Student: The target is phenylacetic acid degradation b from Gemmatimonadota, possibly a single domain of it: MGHLSGEYLYEIFARQKREDRLEHIGTISAPNAALARAYAWQTYDEQKWFEMVVAPREAFEAVNRDEEPFTLSPAEAR

The starting binder is a nanobody: EVQLVESGGGLVEAGGSLRLSCVASGLTSSLETMAWFRQVPGQEREFVSHILWKVGKTYYADSVKGRFTISRDNAKNAMYLQMNELKPDDTAVYYCAAANYIIYDARRPEKYRFWGQGTQVTVSS

Modelled complex:
Amino acid sequence: MGHLSGEYLYEIFARQKREDRLEHIGTISAPNAALARAYAWQTYDEQKWFEMVVAPREAFEAVNRDEEPFTLSPAEAR
Amino acid sequence: EVQLVESGGGLVEAGGSLRLSCVASGLTSSLETMAWFRQVPGQEREFVSHILWKVGKTYYADSVKGRFTISRDNAKNAMYLQMNELKPDDTAVYYCAAANYIIYDARRPEKYRFWGQGTQVTVSS
């Protein structure tokens, strides 16, 4: 749903050390998971990471909200 | 919801300088990308510069590299564009843009979610 411009939203989680918890560090818009992984790694390349993962936003399910998911505006619909 | 307000435009002689400001308000904690675009009437919006908000990385169009500097002030939720060595070709309406995500192709205006109303920059010869 978030790919009207050919891209999807991915949430980025990372930790610097094995003993740390994974924490959300940002969101990236990318055409696919492979590019999302590459750009996330490149974006945060000034820090050392023990682990970094991405998940598509569409994979998350709301627990406490009844609202319909929003959609990104299409590029041509601006 | 994020609102963006530009300021700092005006009339300046060629070779002069201006500093543009863009102040963000609303749900700003999620902002990840901010950018400057410019537009001459009858033409498409042109990329000028962008900044990755959290990490501070900056990028410039070739036409402004070395003359313009983008920067941020996290405490004020503000982005700036310092424009030096201005040329008549820099005359345009300058727009602030933002997204709550990092953008794969950040030079394309259709990728940005939030826009200001613009500030006019006019460079006279």

How does it sit on the target?

Tutor: All structures and binding changes here are computed predictions, not observations. Numbering runs sequentially along each chain, without an antibody scheme.

The binder's CDR3 lies along a target strand. Its I102 forms backbone hydrogen bonds with target T27 and S29, Y104 does so with S29, and Y101 rests on target L9 and T27 to S29. Binder K111 pairs with target E7. From CDR2, V55 and K57 meet a target helix and the following loop, from Q42 to E46, while K54 and CDR1's E32 hydrogen-bond to the strand's backbone.

Student: If we introduce E32->H/Y104->K, should we expect the binder to improve?

Tutor: No, expect a large decline. Binder E32 hydrogen-bonds to target T27, and Y104 lies against target P31, L35 and Y39. Lysine's charge may suit that nonpolar patch poorly, but the variant has no reliable pose to show which mutation matters.

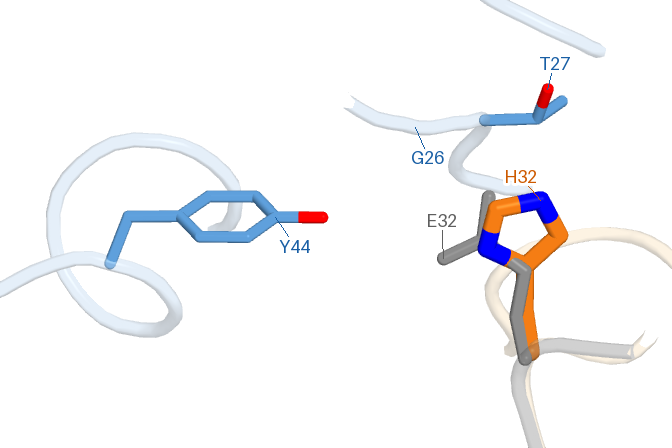
E32->H overlaid on the earlier pose near target G26, T27 and Y44, with the old side chain gray, the new one orange and target residues blue. Here and below, any dashes link polar atoms that lie close in one sampled model; the discussion ignores those that don't recur across predictions.

Student: Does K57->R/I103->Q favour or disfavour binding?

Tutor: It is predicted to disfavour binding. Binder K57 hydrogen-bonds to the backbone of target Q42 and T43 and forms a salt bridge with D45, whereas I103 only grazes target S29. Arginine keeps the charge but may fit the helix end less well. The new contacts are uncertain, and glutamine could also contribute.

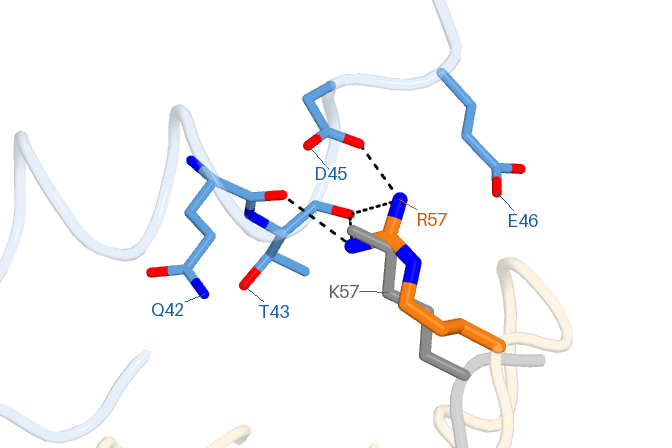
K57->R beside target Q42, T43, D45 and E46.

Student: Should I prioritize E32->L/Y101->R when choosing binders to make?

Tutor: No, predicted binding falls sharply. Leucine's side chain cannot reproduce E32's hydrogen bond, and arginine puts a charge where Y101 covers target L9 and I28. Either could hurt, though no dependable placement emerges.

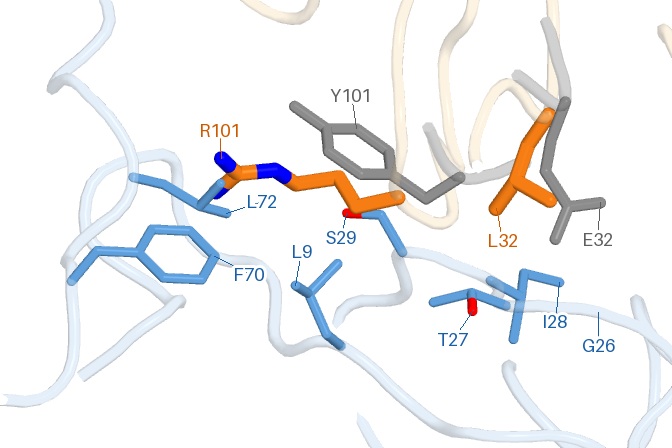
E32->L/Y101->R overlaid on the earlier pose near target L9 and G26 to S29.

Student: Compared with the best design so far, does Y101->V/Y104->I improve binding?

Tutor: No, predicted binding is on a par, so the starting design stays. V101 keeps target L9 and T27 but loses I28 and S29, and I104 holds only target Y39. Elsewhere, binder E32 loses its contacts and V55 gains target T43. The contacts don't explain the tie, but this pair of smaller, branched nonpolar residues seems tolerated.

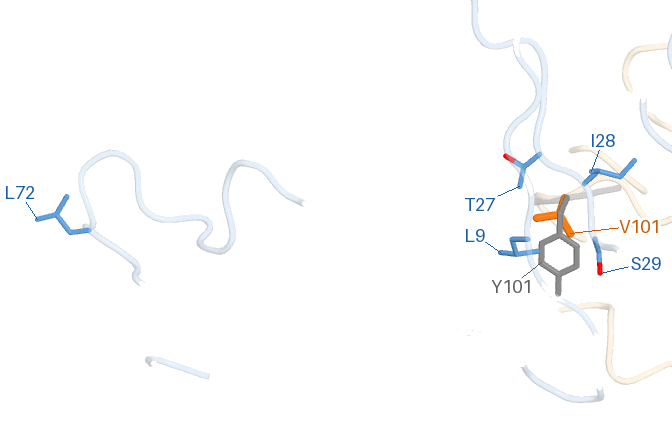
Y101->V beside target L9, T27, I28 and S29.

Student: Does Y104->W/E110->P bind less or more avidly than the best design so far?

Tutor: Much less avidly, by prediction, and with no trustworthy pose. Tryptophan may be too bulky for Y104's place against target P31, L35 and Y39. Binder E110 has no steady contact to lose, but proline could distort CDR3.

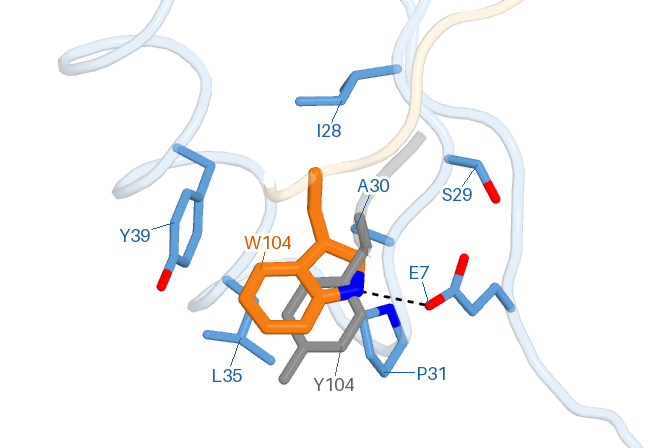
Y104->W near target S29, P31, L35 and Y39.

Student: Should we expect an improvement from Y104->D/K111->G?

Tutor: No, expect a decline. Aspartate brings charge to Y104's nonpolar patch, while glycine removes the side chain that pairs with target E7 and hydrogen-bonds to S5. Both are plausible costs, although the variant's own contacts are unresolved.

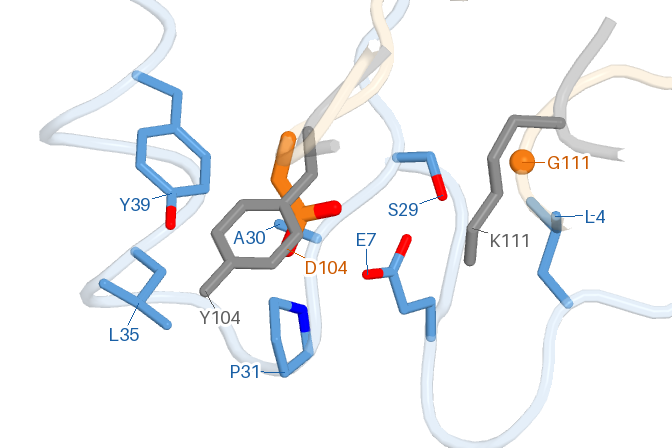
Y104->D/K111->G near target E7, P31, L35 and Y39.

Student: Comment on whether Y104->R/E110->K favours or disfavours binding.

Tutor: It strongly disfavours predicted binding, leaving no clear docking arrangement. Again a charged residue replaces the ring facing target L35 and Y39, which suggests that patch prefers nonpolar partners. The charge reversal at binder position 110 may also matter.

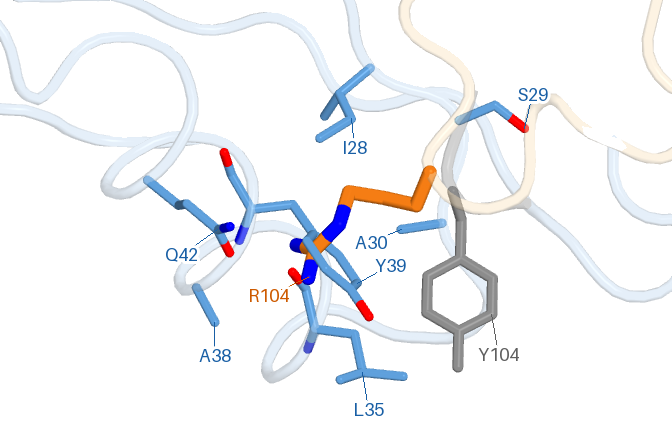
Y104->R overlaid on the earlier pose near target L35, Y39 and Q42.

Student: Is I102->Y/K111->E one to prioritize?

Tutor: No, expected binding drops steeply. Binder I102 fits among target I28, T43 and Y44, where tyrosine could crowd the backbone pairing. Glutamate at 111 would turn attraction to target E7 into repulsion. Without a reliable pose, both remain inferences.

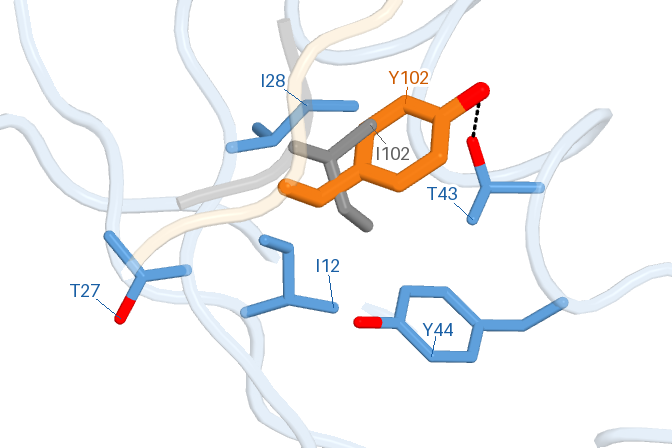
I102->Y among target T27, I28, T43 and Y44.

Student: Has the V55->A/Y101->E version improved on the best design so far?

Tutor: No, modelled binding declines, and its placement is uncertain. Alanine offers less surface than V55 to target Y44, and glutamate replaces the ring on target L9 and I28 with a charge. Both probably weaken nonpolar packing.

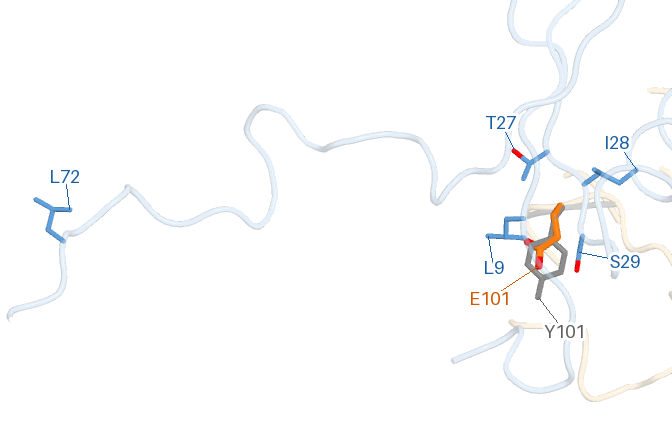
Y101->E beside target L9, T27, I28 and S29.

Student: Would E32->T/Y104->K bind less or more avidly?

Tutor: Far less avidly in the prediction, with no settled pose. Threonine may be too short for E32's bond to target T27. Lysine at 104 now fares badly alongside different replacements at 32, which casts suspicion on it, though both variants also lose the glutamate.

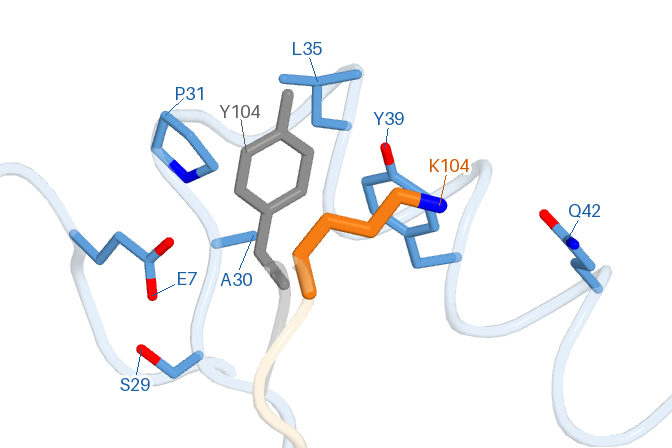
Y104->K overlaid on the earlier pose near target P31, L35 and Y39.

Student: If we introduce I102->V/Y104->F, should the binder improve?

Tutor: Yes, improvement is expected, and both mutations carry forward. V102 keeps the backbone bonds to target T27 and S29 and the packing against I28 and T43, but loses Y44. F104 gives up target S29, P31 and L35 and lies against Y39 and Q42. Slightly smaller nonpolar residues may settle better against the helix, though the contacts alone don't explain the gain or assign it to either mutation.

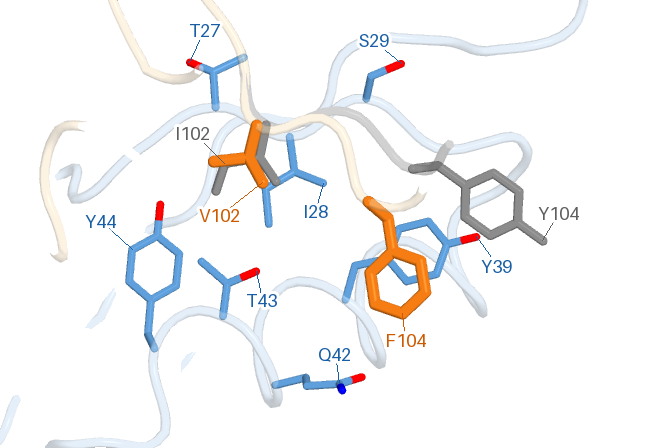
I102->V/Y104->F near target T27 to S29, Y39, Q42 and T43.

Student: On that new background, does E32->K/Y101->K favour or disfavour binding?

Tutor: It heavily disfavours computed binding. In the best design so far, E32 bonds to the backbone of target T27, and Y101 covers target L4 as well as L9 and the strand. Lysine can neither accept a hydrogen bond as glutamate does nor offer a flat ring, which may be why no convincing pose appears.

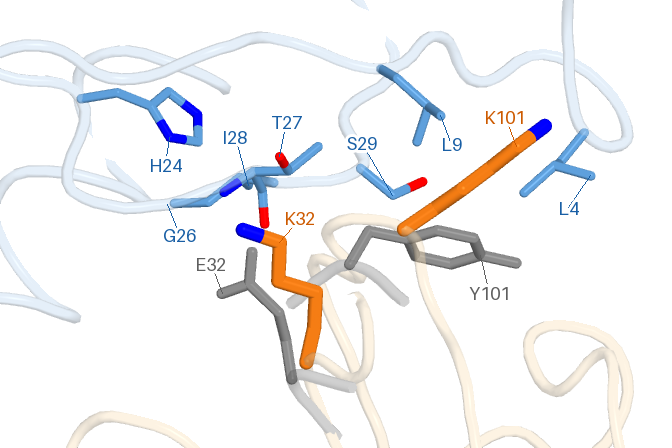
E32->K/Y101->K overlaid on the earlier pose near target L4, L9, G26 and T27.

Student: Should I prioritize K54->G/Y101->R?

Tutor: No, predicted binding falls a long way, and the new contacts are unclear. Binder K54 now only brushes target I25 and G26, so putting a charge in Y101's place among the target's leucines seems the likelier cost. Glycine could also loosen CDR2.

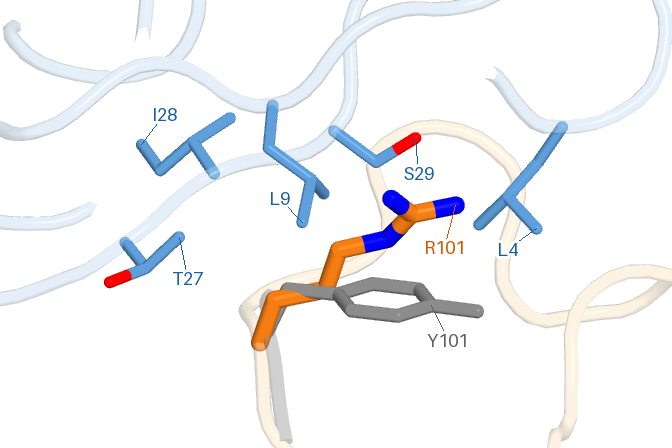
Y101->R overlaid on the earlier pose near target L4, L9 and T27 to S29.

Student: Against the best design so far, does V55->I/Y101->M improve binding?

Tutor: No, modelled binding declines greatly. I55 still meets target Y44, but M101 retains only target L9 and T27. The binder shifts: V102 loses target I28 and its backbone bond to S29, and K57 loses its bond to target Q42. New contacts, including binder L52 with target Y44 and binder K54 with target H24, apparently don't compensate. Keeping both positions nonpolar seems insufficient.

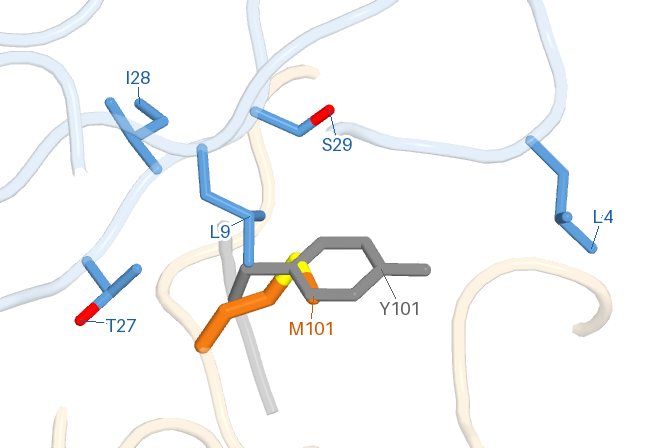
Y101->M beside target L4, L9 and T27 to S29.

Student: Does V102->Y/F104->L bind less or more avidly?

Tutor: Much less avidly, as modelled, with no dependable pose. Binder V102 sits against target I28 and T43, and F104 against target Y39 and Q42. Leucine stays nonpolar, while tyrosine at 102 again accompanies a large loss. Crowding there is plausible, though not isolated.

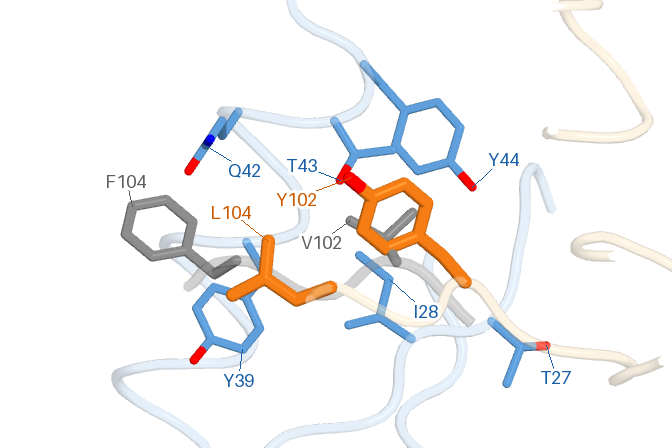
V102->Y/F104->L near target I28, Y39, Q42 and T43.

Student: Should we expect N100->E/F104->V to improve the binder?

Tutor: Yes, improvement is expected, and both mutations are kept. E100, like the asparagine before it, only skims target T27. V104 keeps target Y39 and lets go of Q42. These contacts don't account for the gain, but they suggest position 104 needs no aromatic ring.

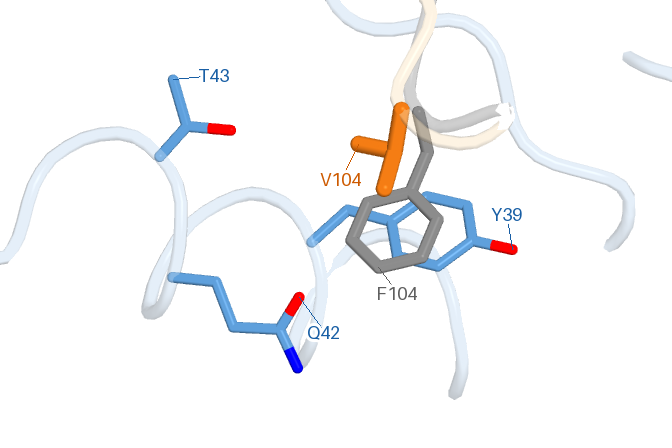
F104->V beside target Y39, Q42 and T43.

Student: Comment on whether L52->P/Y101->L favours or disfavours binding.

Tutor: It is predicted to disfavour binding strongly, and the variant cannot be placed with confidence. Binder L52 hardly reaches target T43, but proline could bend the CDR2 backbone. Leucine may also fail to match Y101's spread across target L4, L9 and the strand.

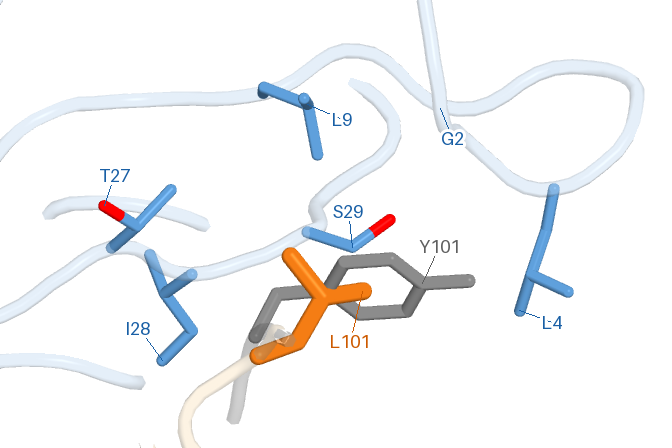
Y101->L beside target L4, L9 and T27 to S29.

Student: Does A106->V/K111->L deserve priority?

Tutor: Yes, predicted binding rises, and both mutations carry forward. Position 106 makes no steady contact before or after. L111 trades the salt bridge with target E7 for packing against L4 and E7, while binder R108 takes up that bridge and bonds to the backbone of target S5. Adding packing while preserving a charge pair may outweigh binder D105 coming near the like-charged E7, though V106 could contribute indirectly.

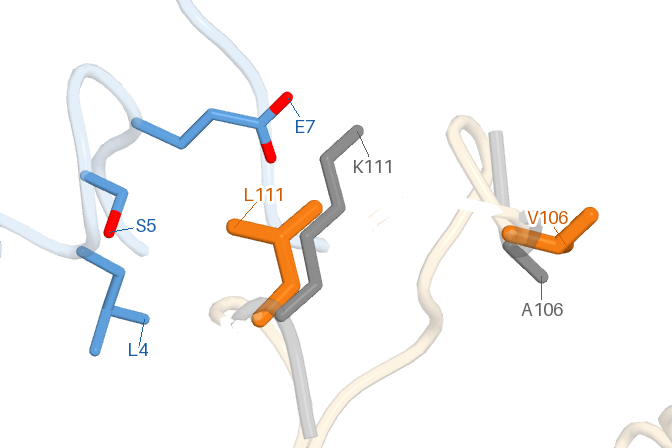
A106->V/K111->L near target L4, S5 and E7.

Student: Which design is best overall?

Tutor: The one carrying N100->E/I102->V/Y104->V/A106->V/K111->L: EVQLVESGGGLVEAGGSLRLSCVASGLTSSLETMAWFRQVPGQEREFVSHILWKVGKTYYADSVKGRFTISRDNAKNAMYLQMNELKPDDTAVYYCAAAEYVIVDVRRPELYRFWGQGTQVTVSS

It is predicted to bind far better than the start, with moderate confidence in its interface.

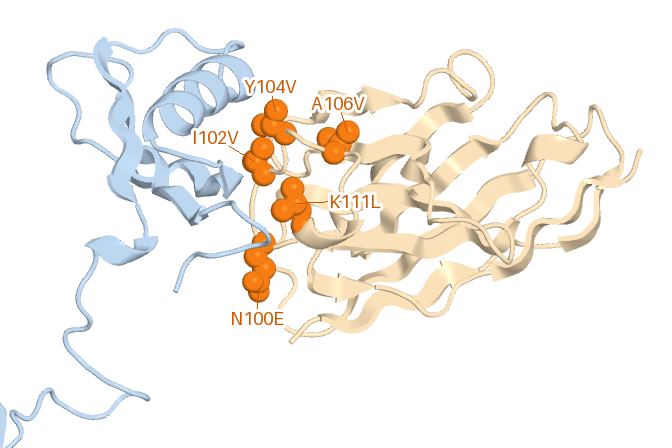
The final complex, with the target pale blue, the binder pale orange and side chains that differ from the start as orange spheres.

Student: What does this target want from a binder?

Tutor: The predictions favour a CDR3 that pairs its backbone with target T27 and S29, using a compact branched residue at 102 against target I28 and T43. They favour tyrosine at 101, spanning target L4, L9 and the strand; only the variant with valine there holds level. At 104, a modest nonpolar residue against target Y39 suffices. Leucine suits 111 when binder R108 supplies the positive partner for target E7.

Outside CDR3, the best design retains E32 as a hydrogen-bond partner for target T27, nonpolar V55 against target Y44, and positive K57 at the helix end beside target D45.

The predictions discourage charge at 101 or 104, tyrosine at 102, tryptophan at 104, and the variants with methionine or leucine at 101 or proline at 52 or 110. Because mutations always come in pairs here, each single-position preference remains an inference.